Researcher: The target is a plasmid stabilization system protein from Cytophagales.

Target sequence: MNLIWEPDAKEDVRLIYAQLYDHSPALADDWSDELEKKVTTLLNFPEMGRLVPELQIRFIREVFVRRFRLVYQYQDNVVRVLAIRPMGRPLGKI

Starting antibody Fv, its heavy (H:) and light (L:) chains each numbered sequentially: VH: QVQLVQSGAEVKKPGASVKVSCKASGYTFTDRYMHWVRQAPGQGLEWIGYINAGNGETYYNQKFKNRVTMTRDTSTSTAYMELSRLRSEDTAVYYCARDMGPVSSRPSPFDIWGQGTTLTVSS VL: DIQMTQSPSSLSASVGDRVTITCKASQSLSFFGKNYLNWYQQKPGKAPKLLIYAASKLQSGVPSRFSGSGSGTDFTLTISPVQAEDFATYYCQQSLKLPHTFGAGTKLELK

Modeller: All structures and binding outcomes here are computed predictions rather than measurements.

Researcher: H:Asp99 forms a salt bridge with target Arg58. What does H:D99E do?

Modeller: It is predicted to improve binding and becomes the template. H:Glu99 keeps the bridge, perhaps at a better angle given its longer reach. Elsewhere, H:Asn55 gains a hydrogen bond to target Glu47, while H:Ser104 loses contact with target Tyr74.

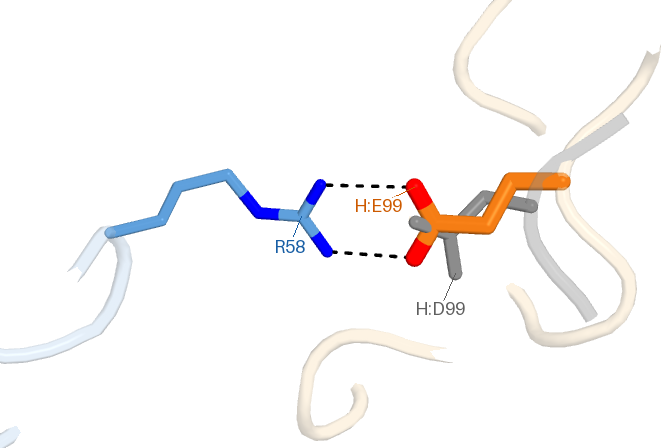
H:D99E beside target Arg58, with the old side chain gray, the new one orange and the target blue. Only one of the repeated predictions is pictured each time, with dashes for its possible hydrogen bonds; only those that persist from model to model count as bonds in the text.

Researcher: H:Tyr33 and L:Leu98 both lie against target Arg58, and the leucine shares a backbone hydrogen bond with target Gln56. What about H:Y33Q+L:L98F?

Modeller: That is a large predicted loss, so the template stays. The antibody cannot be placed reliably on the target, leaving no contacts to interpret and no way to blame either mutation alone.

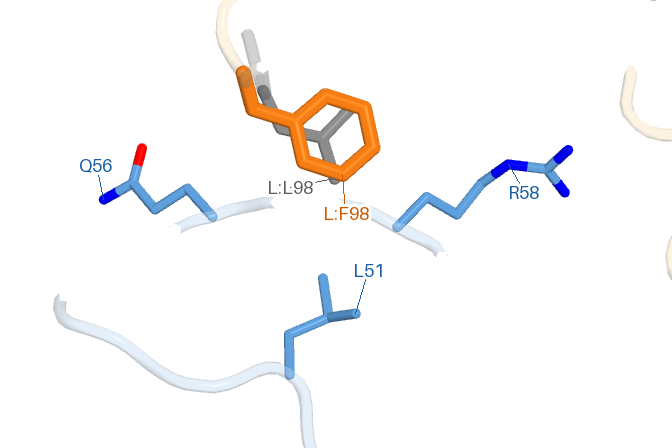
L:L98F with target Leu51, Gln56 and Arg58.

Researcher: And H:S104T+H:S105E? H:Ser104 bonds backbone to backbone with target Asp76, while H:Ser105 only grazes the target.

Modeller: The pair is predicted to be tolerated, but is not kept. The backbone bond survives, and H:Glu105 sits near the like-charged target Asp76 without an evident net cost.

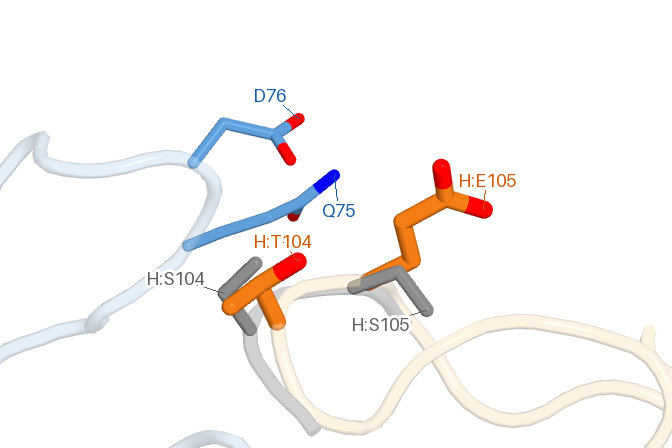
H:S104T+H:S105E with target Gln75 and Asp76.

Researcher: H:Arg106 contacts target Phe59 and Gln75, hydrogen-bonding to the latter. How does H:R106Y fare?

Modeller: Predicted binding is about the same, and the template stands. Tyrosine touches both residues without the hydrogen bond, suggesting that neither that bond nor the positive charge is essential.

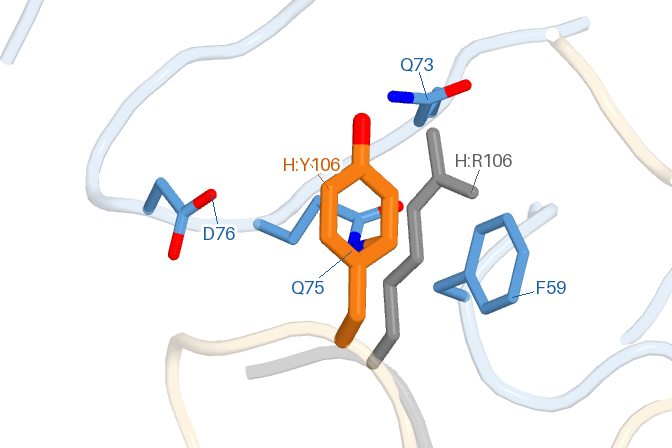
H:R106Y with target Phe59, Gln73, Gln75 and Asp76.

Researcher: What if H:Y33E replaces the ring resting on target Arg58 with an acid?

Modeller: The modelled interaction hardly changes, and tyrosine stays. H:Glu33 makes a salt bridge with that arginine, which may compensate for the lost ring contact.

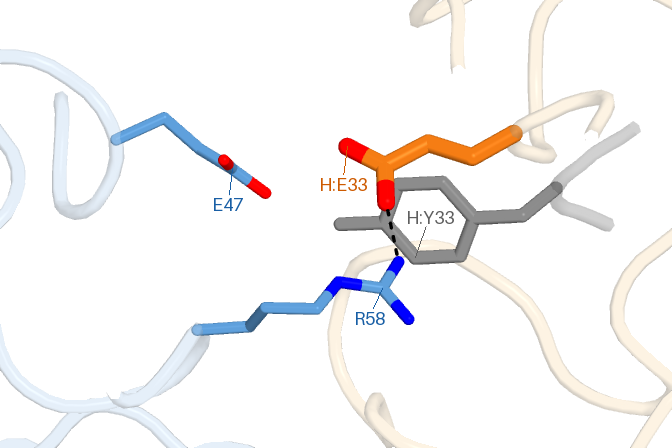
H:Y33E with target Glu47 and Arg58.

Researcher: H:R106M+L:F31W changes the arginine on target Phe59 and Gln75, and the phenylalanine on target Ile57, Phe59 and Ile60. What follows?

Modeller: There is no clear predicted gain or loss, so neither is carried forward. Both new residues preserve the packing. H:Met106 lacks the hydrogen bond to target Gln75, while L:Trp31 adds one to target Gln73. These effects could be small or could cancel.

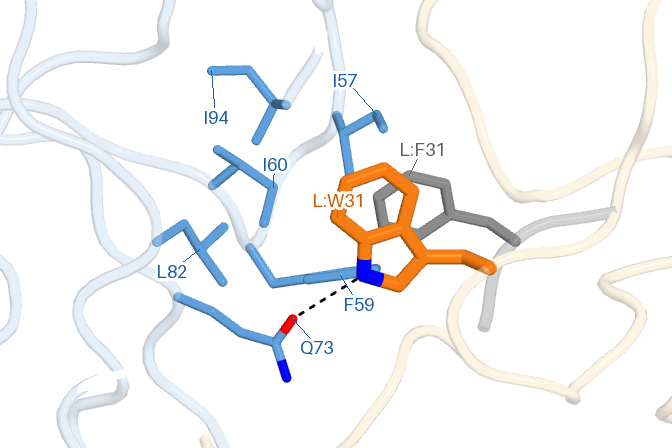
L:F31W with target Ile57, Phe59, Ile60 and Gln73.

Researcher: H:Ser104 holds target Asp76 through its backbone. What happens with H:S104Y?

Modeller: The modelled interaction gets stronger, making this variant the template. H:Tyr104 keeps the backbone bond and lays its ring against target Glu47 and Tyr74. That added surface probably outweighs the contacts lost elsewhere, including H:Asn55's hydrogen bond and H:Arg106's packing against target Gln75.

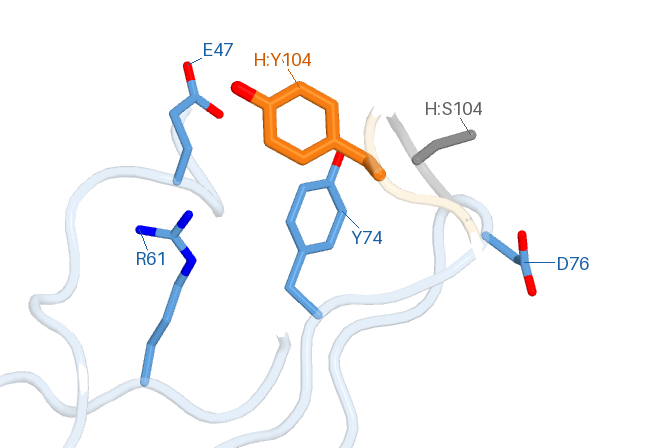
H:S104Y with target Glu47, Arg61, Tyr74 and Asp76.

Researcher: Back to H:Tyr33, against target Arg58. How about H:Y33T?

Modeller: It is predicted to be severely damaging and is dropped. No dependable binding arrangement emerges. Threonine plausibly offers neither the ring's broad surface nor glutamate's compensating charge.

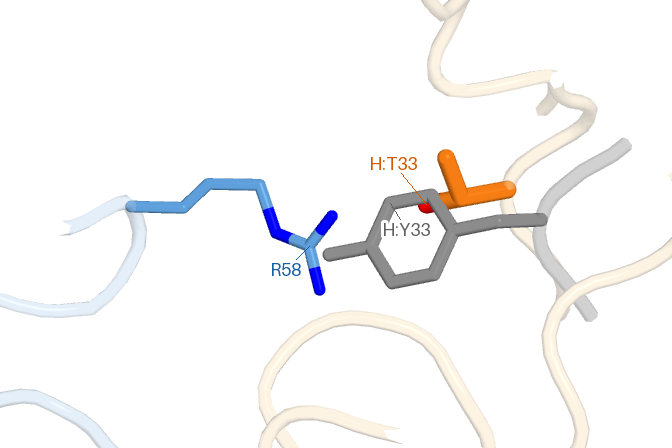
H:Y33T with target Arg58.

Researcher: H:Tyr50 and L:Leu98 also flank target Arg58. What comes of H:Y50E+L:L98Q?

Modeller: The modelled interaction gets much weaker, and the template is unchanged. H:Glu50 forms a salt bridge with the arginine and L:Gln98 retains the backbone bond to target Gln56, but both positions stop packing against the arginine. Another charge pair apparently cannot replace that enclosure, though the two mutations' effects cannot be separated.

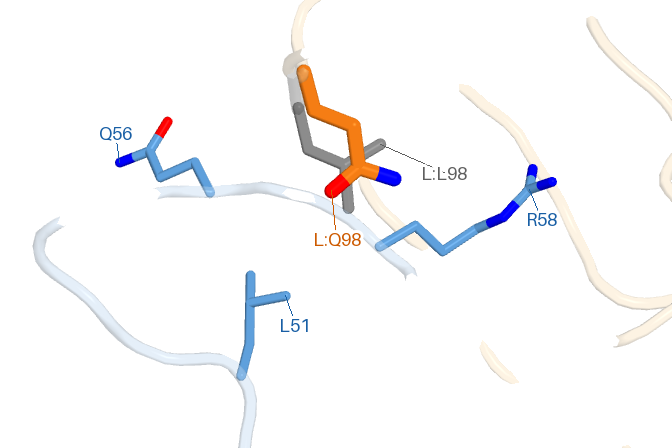
L:L98Q with target Leu51, Gln56 and Arg58.

Researcher: H:Arg106 now only brushes the target, and L:Leu96 rests on target Ile57. What does H:R106H+L:L96E give?

Modeller: A large predicted loss, so it is set aside. H:His106 hydrogen-bonds to target Gln75, but L:Glu96 scarcely reaches target Ile57, and L:Phe32 loses contact with target Leu82. Since other replacements of H:Arg106 are tolerated, the likelier cause is putting a charge beside a hydrophobic patch.

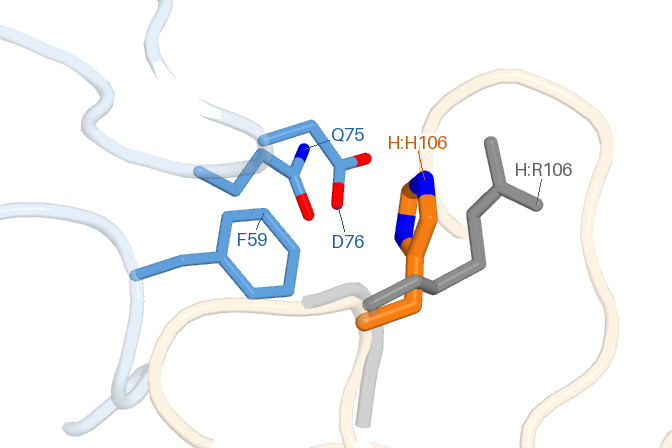
H:R106H with target Phe59, Gln75 and Asp76.

Researcher: L:His100 has no consistent contact with the target. What about L:H100Y?

Modeller: This mutation is predicted to be advantageous and joins the template. L:Tyr100 makes only glancing contact with target Arg58, so the contacts do not really explain the gain.

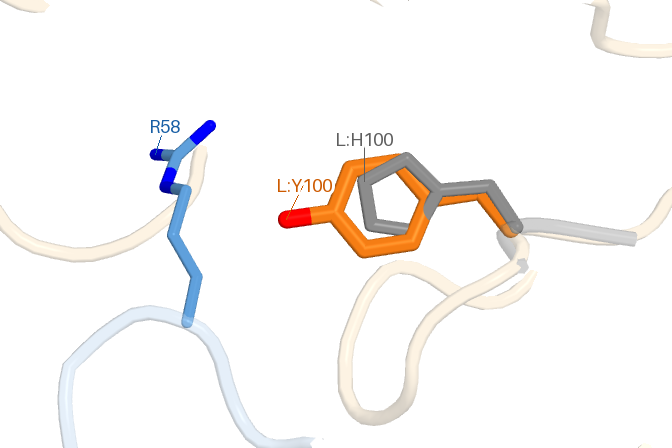
L:H100Y with target Arg58.

Researcher: H:Y33V puts a small hydrophobic residue where tyrosine meets target Arg58. How does it compare?

Modeller: It is predicted to impair binding sharply and is not retained. H:Val33 hardly reaches the arginine, and a new hydrogen bond from H:Tyr104 to target Glu47 does not rescue the variant. Hydrophobicity without reach seems insufficient here.

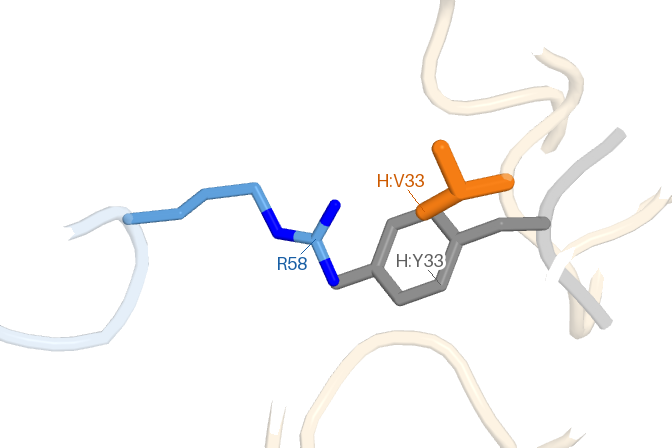
H:Y33V with target Arg58.

Researcher: And H:Y33D+L:F32L, which replaces the rings on target Arg58 and Leu82, respectively?

Modeller: The predicted loss is large, so both rings stay. H:Asp33 forms a salt bridge with the arginine, but L:Leu32 only skims target Leu82. Packing also disappears between H:Tyr104 and target Glu47, and between H:Pro107 and target Arg58. Aspartate may be too short to substitute as glutamate does, or the light-chain mutation may be responsible.

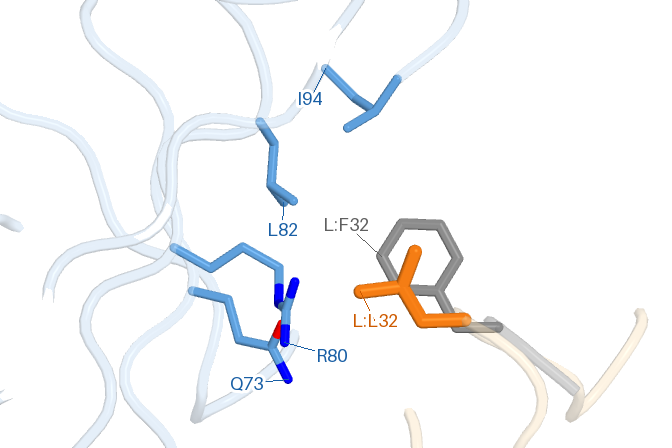
L:F32L with target Gln73, Arg80, Leu82 and Ile94.

Researcher: H:Tyr104 touches target Glu47 and Tyr74 and bonds to target Asp76, while H:Ser105 makes little contact. What does H:Y104P+H:S105T do?

Modeller: It greatly weakens the modelled interaction and is discarded. H:Pro104 still meets target Tyr74 but loses the other two contacts, while H:Thr105 stays peripheral. Proline has no backbone NH to donate and restricts the loop's shape, making it the likelier cause.

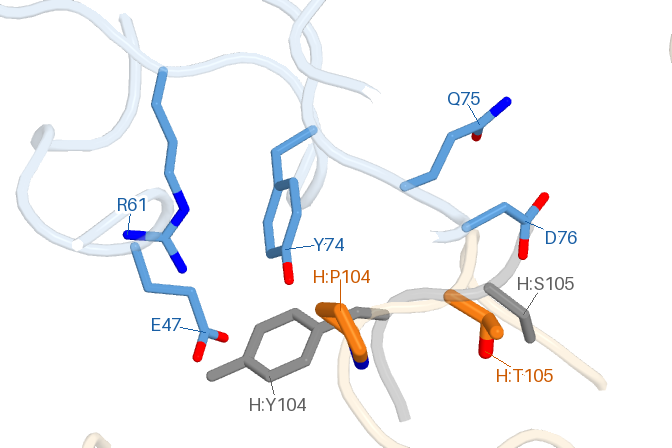
H:Y104P+H:S105T with target Glu47, Tyr74, Gln75 and Asp76.

Researcher: L:Tyr36 lies against target Phe59, and L:Lys97 against target Ile57. How does L:Y36F+L:K97A fare?

Modeller: It is predicted to be neutral, and the template stands. L:Phe36 keeps the ring contact, while L:Ala97 has little contact with the target. The hydroxyl and the lysine side chain both appear dispensable.

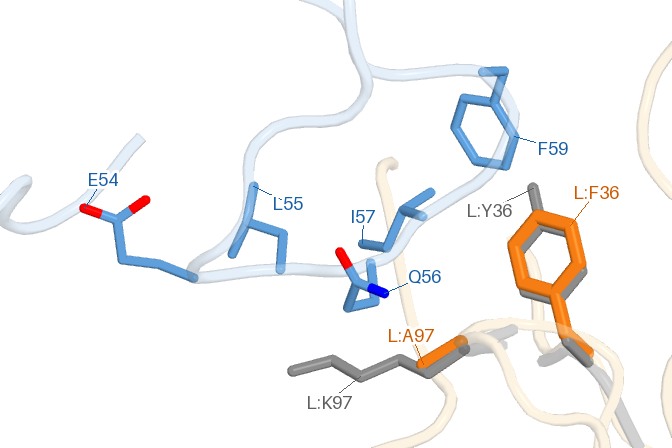
L:Y36F+L:K97A with target Leu55, Gln56, Ile57 and Phe59.

Researcher: L:Leu29 makes no stable target contact, while L:Phe31 spans target Ile57, Phe59 and Ile60. What about L:L29V+L:F31L?

Modeller: That brings a predicted gain, and both mutations enter the template. L:Val29 remains off the interface, L:Leu31 keeps only target Phe59, and L:Leu96 now reaches that ring too. Smaller side chains might let the loops settle differently, but the contacts do not establish why the pair helps or which mutation matters.

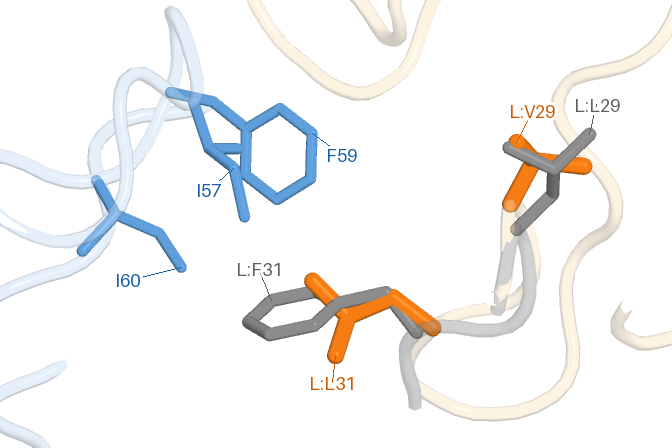
L:L29V+L:F31L with target Ile57, Phe59 and Ile60.

Researcher: Which variant ranks best overall?

Modeller: The one carrying H:D99E+H:S104Y+L:L29V+L:F31L+L:H100Y. Its interface is modelled confidently, and it shows a large predicted gain over the start.

Its sequence: VH: QVQLVQSGAEVKKPGASVKVSCKASGYTFTDRYMHWVRQAPGQGLEWIGYINAGNGETYYNQKFKNRVTMTRDTSTSTAYMELSRLRSEDTAVYYCAREMGPVYSRPSPFDIWGQGTTLTVSS VL: DIQMTQSPSSLSASVGDRVTITCKASQSVSLFGKNYLNWYQQKPGKAPKLLIYAASKLQSGVPSRFSGSGSGTDFTLTISPVQAEDFATYYCQQSLKLPYTFGAGTKLELK

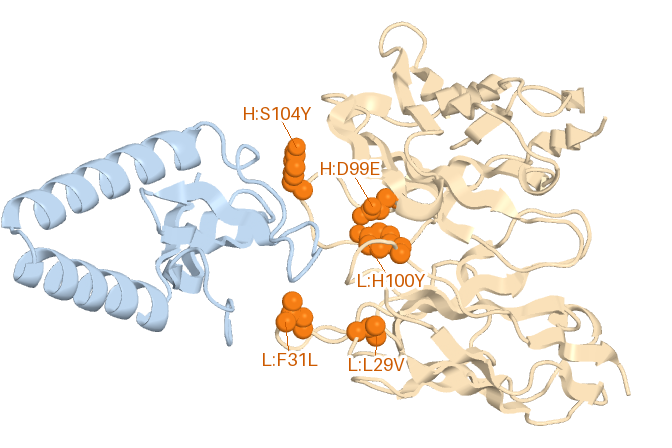
The whole final complex, with the target pale blue, the binder pale orange and the side chains that differ from the start as orange spheres.

Researcher: What does this target want from a binder?

Modeller: The predictions favor enclosing target Arg58 with H:Tyr33, H:Tyr50, H:Pro107 and L:Leu98, while pairing its charge with glutamate rather than aspartate at H:99. Tyrosine is preferred nearby at L:100. H:Glu57's salt bridge with target Arg61 and H:Tyr59's contacts with target Leu51 and Gln56 also belong to the interface, though no variant tests them.

They also favor tyrosine at H:104 against target Glu47 and Tyr74, with the backbone bonds to target Asp76 and Gln56 intact. The patch at target Ile57 and Phe59 suits hydrophobic side chains at L:31, L:36 and L:96, whereas H:105, H:106 and L:97 appear more permissive.

The predictions argue against short side chains at H:33, where only glutamate matches tyrosine among the replacements tried. Less certainly, because the evidence comes from paired mutations, they disfavor proline at H:104, acids at H:50 or L:96, and replacing L:Leu98 or L:Phe32.